Client: The target is a DUF4123 domain-containing protein from Pseudomonadota.

Target sequence: MNWREHLRTRLQDIRPESVCALDAAAAQLAGDVLPGTPVRPPDPLPDSPCALALGIDALNGLDAAQAEHLISRTRLYLAPRILLAVPSGCVLDEATFRALGFSLSATDAAAGLRIHYYDLDTYKTVPDWLNARFWANPERWEP

Starting minibinder sequence: SEEEYEREGKRFLIEDISFLIRQIFEDPGVVKNGIKAIKKMSLDELEELYKIYVYGFWKLRDEAN

Predicted structure:
Amino acid sequence: MNWREHLRTRLQDIRPESVCALDAAAAQLAGDVLPGTPVRPPDPLPDSPCALALGIDALNGLDAAQAEHLISRTRLYLAPRILLAVPSGCVLDEATFRALGFSLSATDAAAGLRIHYYDLDTYKTVPDWLNARFWANPERWEP
Amino acid sequence: SEEEYEREGKRFLIEDISFLIRQIFEDPGVVKNGIKAIKKMSLDELEELYKIYVYGFWKLRDEAN
């Protein structure tokens, strides 16, 4: 899977009204894929969050505390949705990204990158088919 | 392991929710009790609380600006 084409597809599917680009590569990709969409840096903190935060090189060279801080800062201040490229050398493992609420969106083994996605609106959700089935049989949801 | 996932997930959420409690509530007693209470919560409870408090925090920021 090509990571750049994957991010292009995800950005076009999400169609965010604004992007917080966590690094210069992210700003360039967002500008190329979403012409006319506002793209802002992560600093200074915006008055309101962007629709999506995008990081391509943002995790490069960070230790664990720095990476965790970046992710927390992003989801607390910058955006409810995050697309983040994670290099194979990243100090945070897959279990940590899952614990931070991310899901794996794609793997590009040739580039040594994984694309992780976070969406606050679907964070801590029961699948829709499970909710629909429970609504059809409410007695099965006994506390 | 699932135990490690739950432990790490709780650690991240307690840290972030503690920050959010300090932003949302002014009364030091409410803040102290809130932080104490979240340390006893399950991962599921923490995840739901985090979602509520993040949206509340963003609303407060919008109102301040």

Consultant: All the structures and binding effects here come from calculation, not experiment.

Client: What does the first step, binder arginine 61 to glutamate, do?

Consultant: It is predicted to be harmful. Arg61, in helix 3, hydrogen-bonds to the backbone of target Pro46 and Tyr77. Glutamate cannot donate such bonds, which may be why the variant has no reliable modelled pose. The starting design remains the parent.

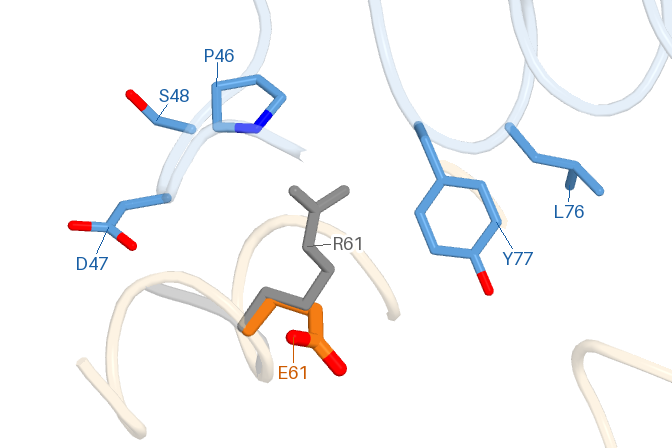
Arginine 61 to glutamate, overlaid on the parent's pose near target Pro46 and Tyr77, with the old side chain gray, the new one orange and target residues blue. The close-ups each come from a single predicted structure, whose polar contacts are dashed; only those that persist from model to model count as bonds in the text.

Client: And tryptophan 58 to arginine, in the same helix?

Consultant: The calculation disfavors it. Trp58 lies against target Pro49, Leu76, Ala79, Pro80 and Leu120, and hydrogen-bonds to the Leu76 backbone. The variant cannot be placed with confidence; a charged, flexible chain probably suits this nonpolar patch less than a broad ring.

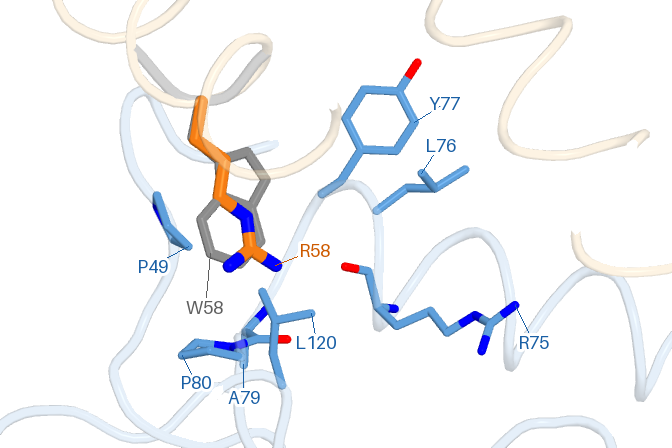
Tryptophan 58 to arginine, overlaid on the parent's pose near target Pro49, Leu76, Pro80 and Leu120.

Client: What about aspartate 44 to asparagine?

Consultant: That is predicted to be harmless, with no gain. Asp44, early in helix 3, rests against target Lys124, which asparagine only grazes. The negative charge seems dispensable, and the parent is unchanged.

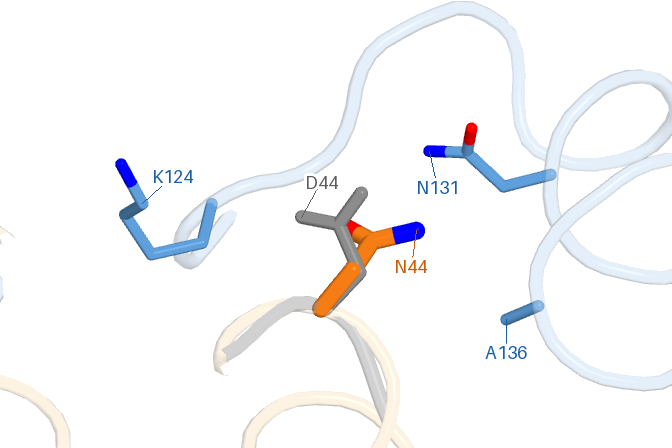
Aspartate 44 to asparagine near target Lys124, with the parent overlaid on the new pose.

Client: How does aspartate 62 to alanine fare?

Consultant: It gives a far better predicted binder, which becomes the parent. Asp62, late in helix 3, only brushes target Asp47 and Ser48, and alanine just brushes Asp47. Removing a negative charge near that aspartate may relieve repulsion. Elsewhere, binder Tyr50 gains a hydrogen bond to the backbone of target Arg75, binder Lys51 moves from target Asp121 to Tyr123, and binder Glu47 stops packing against target Lys124, so the cause is uncertain.

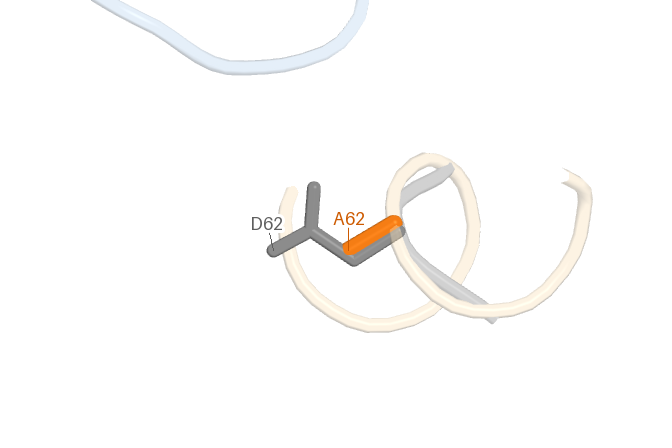
Aspartate 62 to alanine, with the parent overlaid on the new pose and no target residue near enough to draw.

Client: In helix 1, what comes of glutamate 8 to glycine?

Consultant: The variant is a poorer predicted binder. Either residue hardly reaches target Ala99, so local contacts don't explain it. Glycine may weaken the helix, and among the shifts elsewhere, binder Phe25 loses contact with target Pro138.

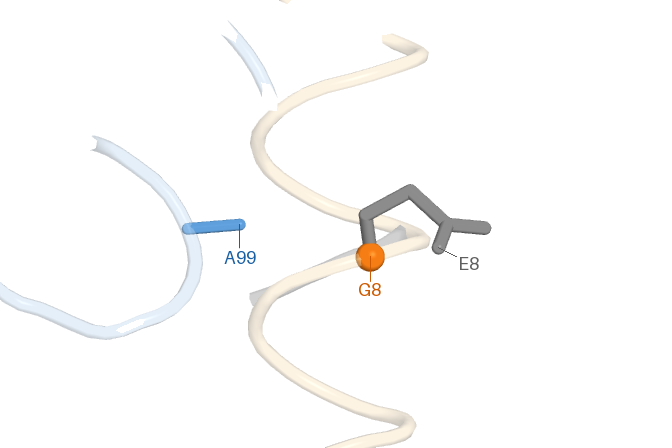
Glutamate 8 to glycine, beside target Ala99.

Client: And its neighbor, glycine 9 to tryptophan?

Consultant: The calculation strongly disfavors this. Gly9 sits just within reach of target Ala99, and with tryptophan no dependable pose emerges. There is probably too little room for so large a ring.

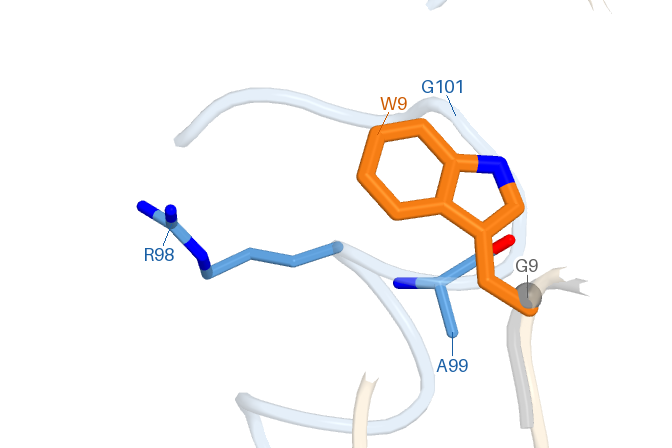
Glycine 9 to tryptophan, with target Arg98, Ala99 and Gly101.

Client: What does phenylalanine 19 to tryptophan do?

Consultant: It is predicted to be very harmful. Phe19, in helix 1, nestles against target Leu76 and Tyr77, whereas the variant has no convincing placement. Being aromatic is evidently not enough, and the larger ring may not fit.

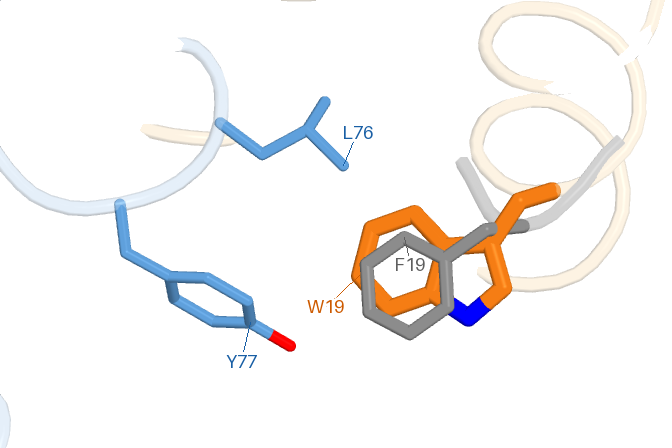
Phenylalanine 19 to tryptophan, with target Leu76 and Tyr77.

Client: How about valine 54 to leucine, in helix 3?

Consultant: This step is strongly favored by the calculation and is carried forward. Valine contacts target Leu120, while leucine reaches both Leu120 and Leu76. The longer chain probably fills the nonpolar space between them, and leucine also suits a helix better. The gain comes although binder Tyr50 loses its bond to target Arg75, and binder Trp58 its packing against Leu120.

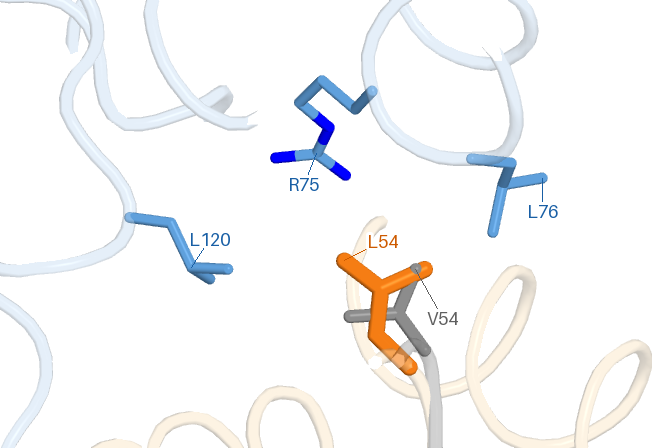
Valine 54 to leucine, with target Arg75, Leu76 and Leu120.

Client: What happens with phenylalanine 12 to aspartate?

Consultant: The result is a far poorer predicted binder. From helix 1, Phe12 covers target Glu68, Thr96, Ala99 and Leu100. Aspartate keeps only Leu100 of these and forms a salt bridge with target Arg75. That charge pair apparently cannot repay the loss of the ring's broad packing.

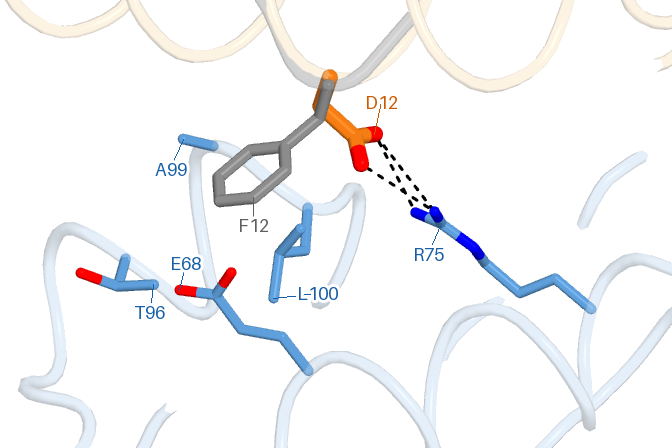
Phenylalanine 12 to aspartate, with target Glu68, Arg75, Thr96, Ala99 and Leu100.

Client: And glycine 9 to alanine?

Consultant: It is predicted to be helpful, and joins the parent. The added methyl settles against target Ala99, which glycine only skims, and binder Lys51 gains a hydrogen bond to target Thr125. Taken with the tryptophan result, this suggests a small gap that suits a small side chain. Alanine may also steady the helix.

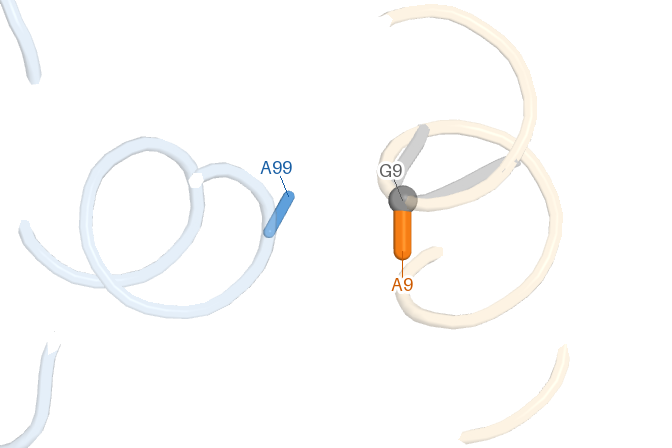
Glycine 9 to alanine, beside target Ala99.

Client: What about tyrosine 50 to arginine?

Consultant: That mutation is disfavored by the calculation. Tyr50, in helix 3, leans on target Leu120 and Tyr123. Arginine instead hydrogen-bonds to target Tyr118, but brings its positive charge close to target Arg75. Repulsion and lost ring packing likely outweigh the new bond. Among other shifts, binder Asp16 loses its hydrogen bond to target Ser72.

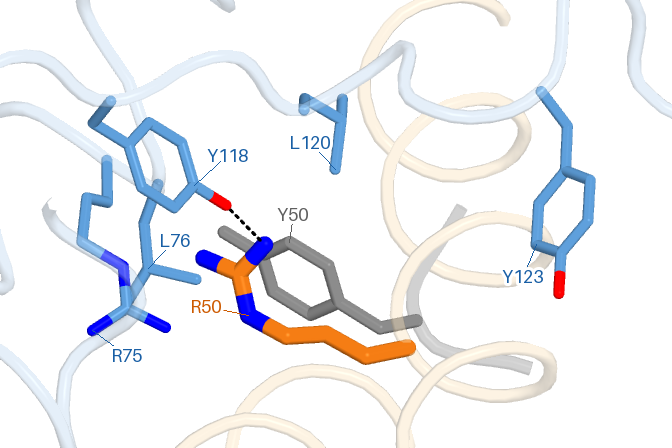
Tyrosine 50 to arginine, with target Arg75, Tyr118, Leu120 and Tyr123.

Client: How does leucine 49 to asparagine compare?

Consultant: The calculation is indifferent, so the parent stays. Leu49, in helix 3, meets the rings of target Phe134 and Trp141, while asparagine only brushes Phe134. Several other binder contacts go too, though binder Phe25 picks up Trp141. The contacts don't explain why this costs so little.

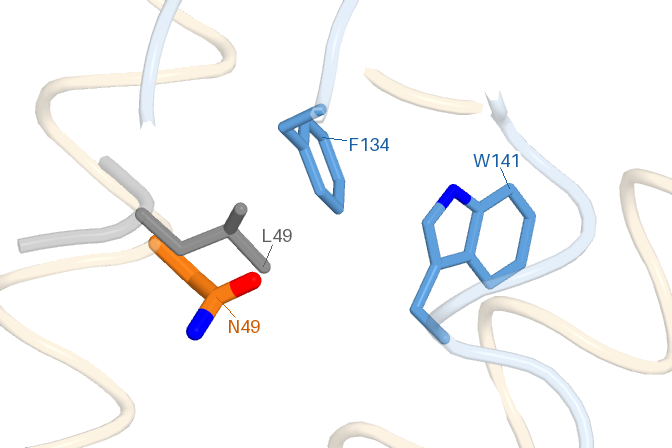
Leucine 49 to asparagine, with target Phe134 and Trp141.

Client: Next to it, glutamate 48 to glycine?

Consultant: It is predicted to be neutral and is not kept. Glu48 lies along target Lys124 and Val126. Glycine gives up that packing but makes a backbone-to-backbone hydrogen bond with Lys124, which may compensate.

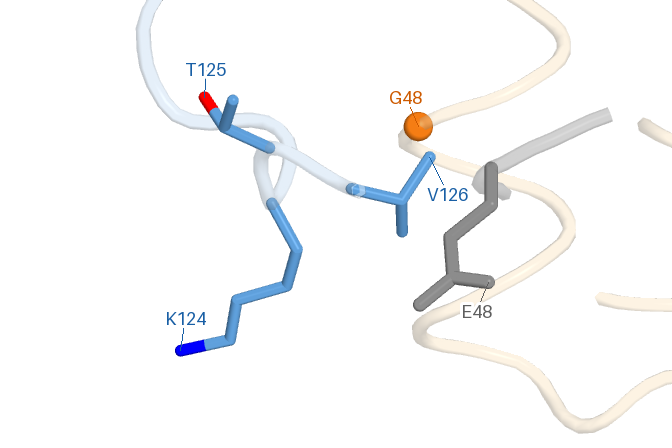
Glutamate 48 to glycine, with target Lys124, Thr125 and Val126.

Client: What does tyrosine 55 to leucine change?

Consultant: The variant is about as good a predicted binder as the parent, which it does not replace. Tyr55, in helix 3, touches target Leu120, and leucine finds no consistent contact. Perhaps that matters little because binder Tyr50, Lys51 and Leu54 also cover Leu120.

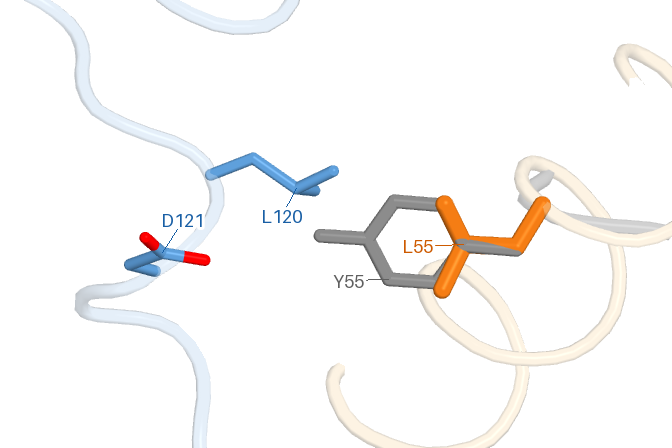
Tyrosine 55 to leucine, with target Leu120 and Asp121.

Client: And lysine 51 to arginine?

Consultant: This one is predicted to be harmful. Both side chains extend from helix 3 against target Leu120 and Tyr123. Lysine, however, hydrogen-bonds to target Thr125 and the Tyr123 backbone, while arginine bonds to the Leu120 backbone instead. With the charge unchanged, the reach and shape of the tip probably make the difference.

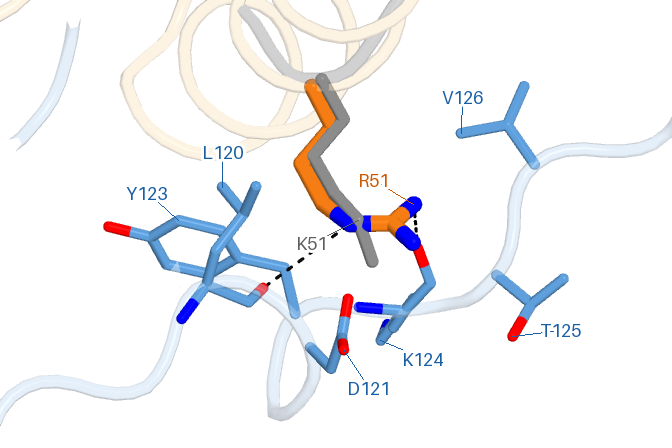
Lysine 51 to arginine, with target Leu120, Tyr123 and Thr125.

Client: What about leucine 49 to valine?

Consultant: It is neither favored nor disfavored by the calculation, and leucine stays. Valine keeps the contacts with target Phe134 and Trp141, though binder Ile21 loses Trp141. As with asparagine, the position appears tolerant.

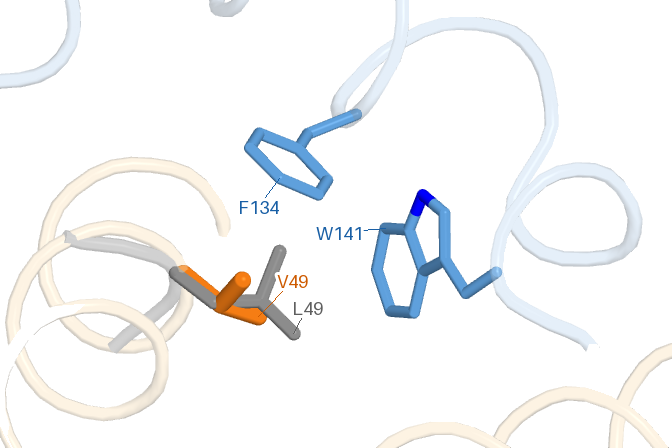
Leucine 49 to valine, with target Phe134 and Trp141.

Client: Which design ranks highest overall?

Consultant: The one combining aspartate 62 to alanine, valine 54 to leucine and glycine 9 to alanine. It is a far better predicted binder than the start, with a confidently modelled interface.

Its sequence: SEEEYEREAKRFLIEDISFLIRQIFEDPGVVKNGIKAIKKMSLDELEELYKIYLYGFWKLRAEAN

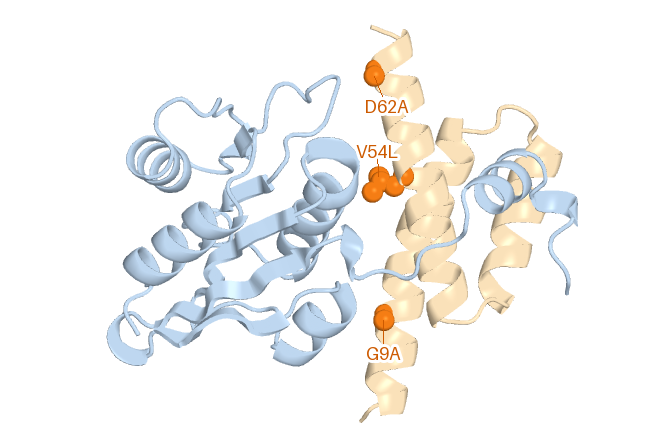
The whole final complex, with the target pale blue, the binder pale orange and the side chains of binder Ala9, Leu54 and Ala62 as orange spheres.

Client: So what does this target want from a binder?

Consultant: The predictions favor closely fitted nonpolar packing from helices 1 and 3. In helix 1, that means Phe12 over target Ala99 and Leu100, a small alanine at position 9, and Phe19 against target Leu76 and Tyr77. In helix 3, it means Leu54 spanning target Leu76 and Leu120, Tyr50 on target Leu120 and Tyr123, and Trp58 against target Pro49 and Pro80.

Around that core, they favor binder Lys51 and Arg61 as hydrogen-bond donors to the target backbone, and uncharged alanine at position 62 near target Asp47. Binder Glu2 and Asp16 form modelled salt bridges with target Arg98 and Arg75, respectively, though no mutation tests them. Binder positions 44, 48, 49 and 55 tolerate the substitutions tried.

The predictions argue against charged replacements for the binder's rings at 12, 50 and 58, tryptophan at 9 or 19, glycine at 8, arginine at 51, and acidic side chains at 61 or 62.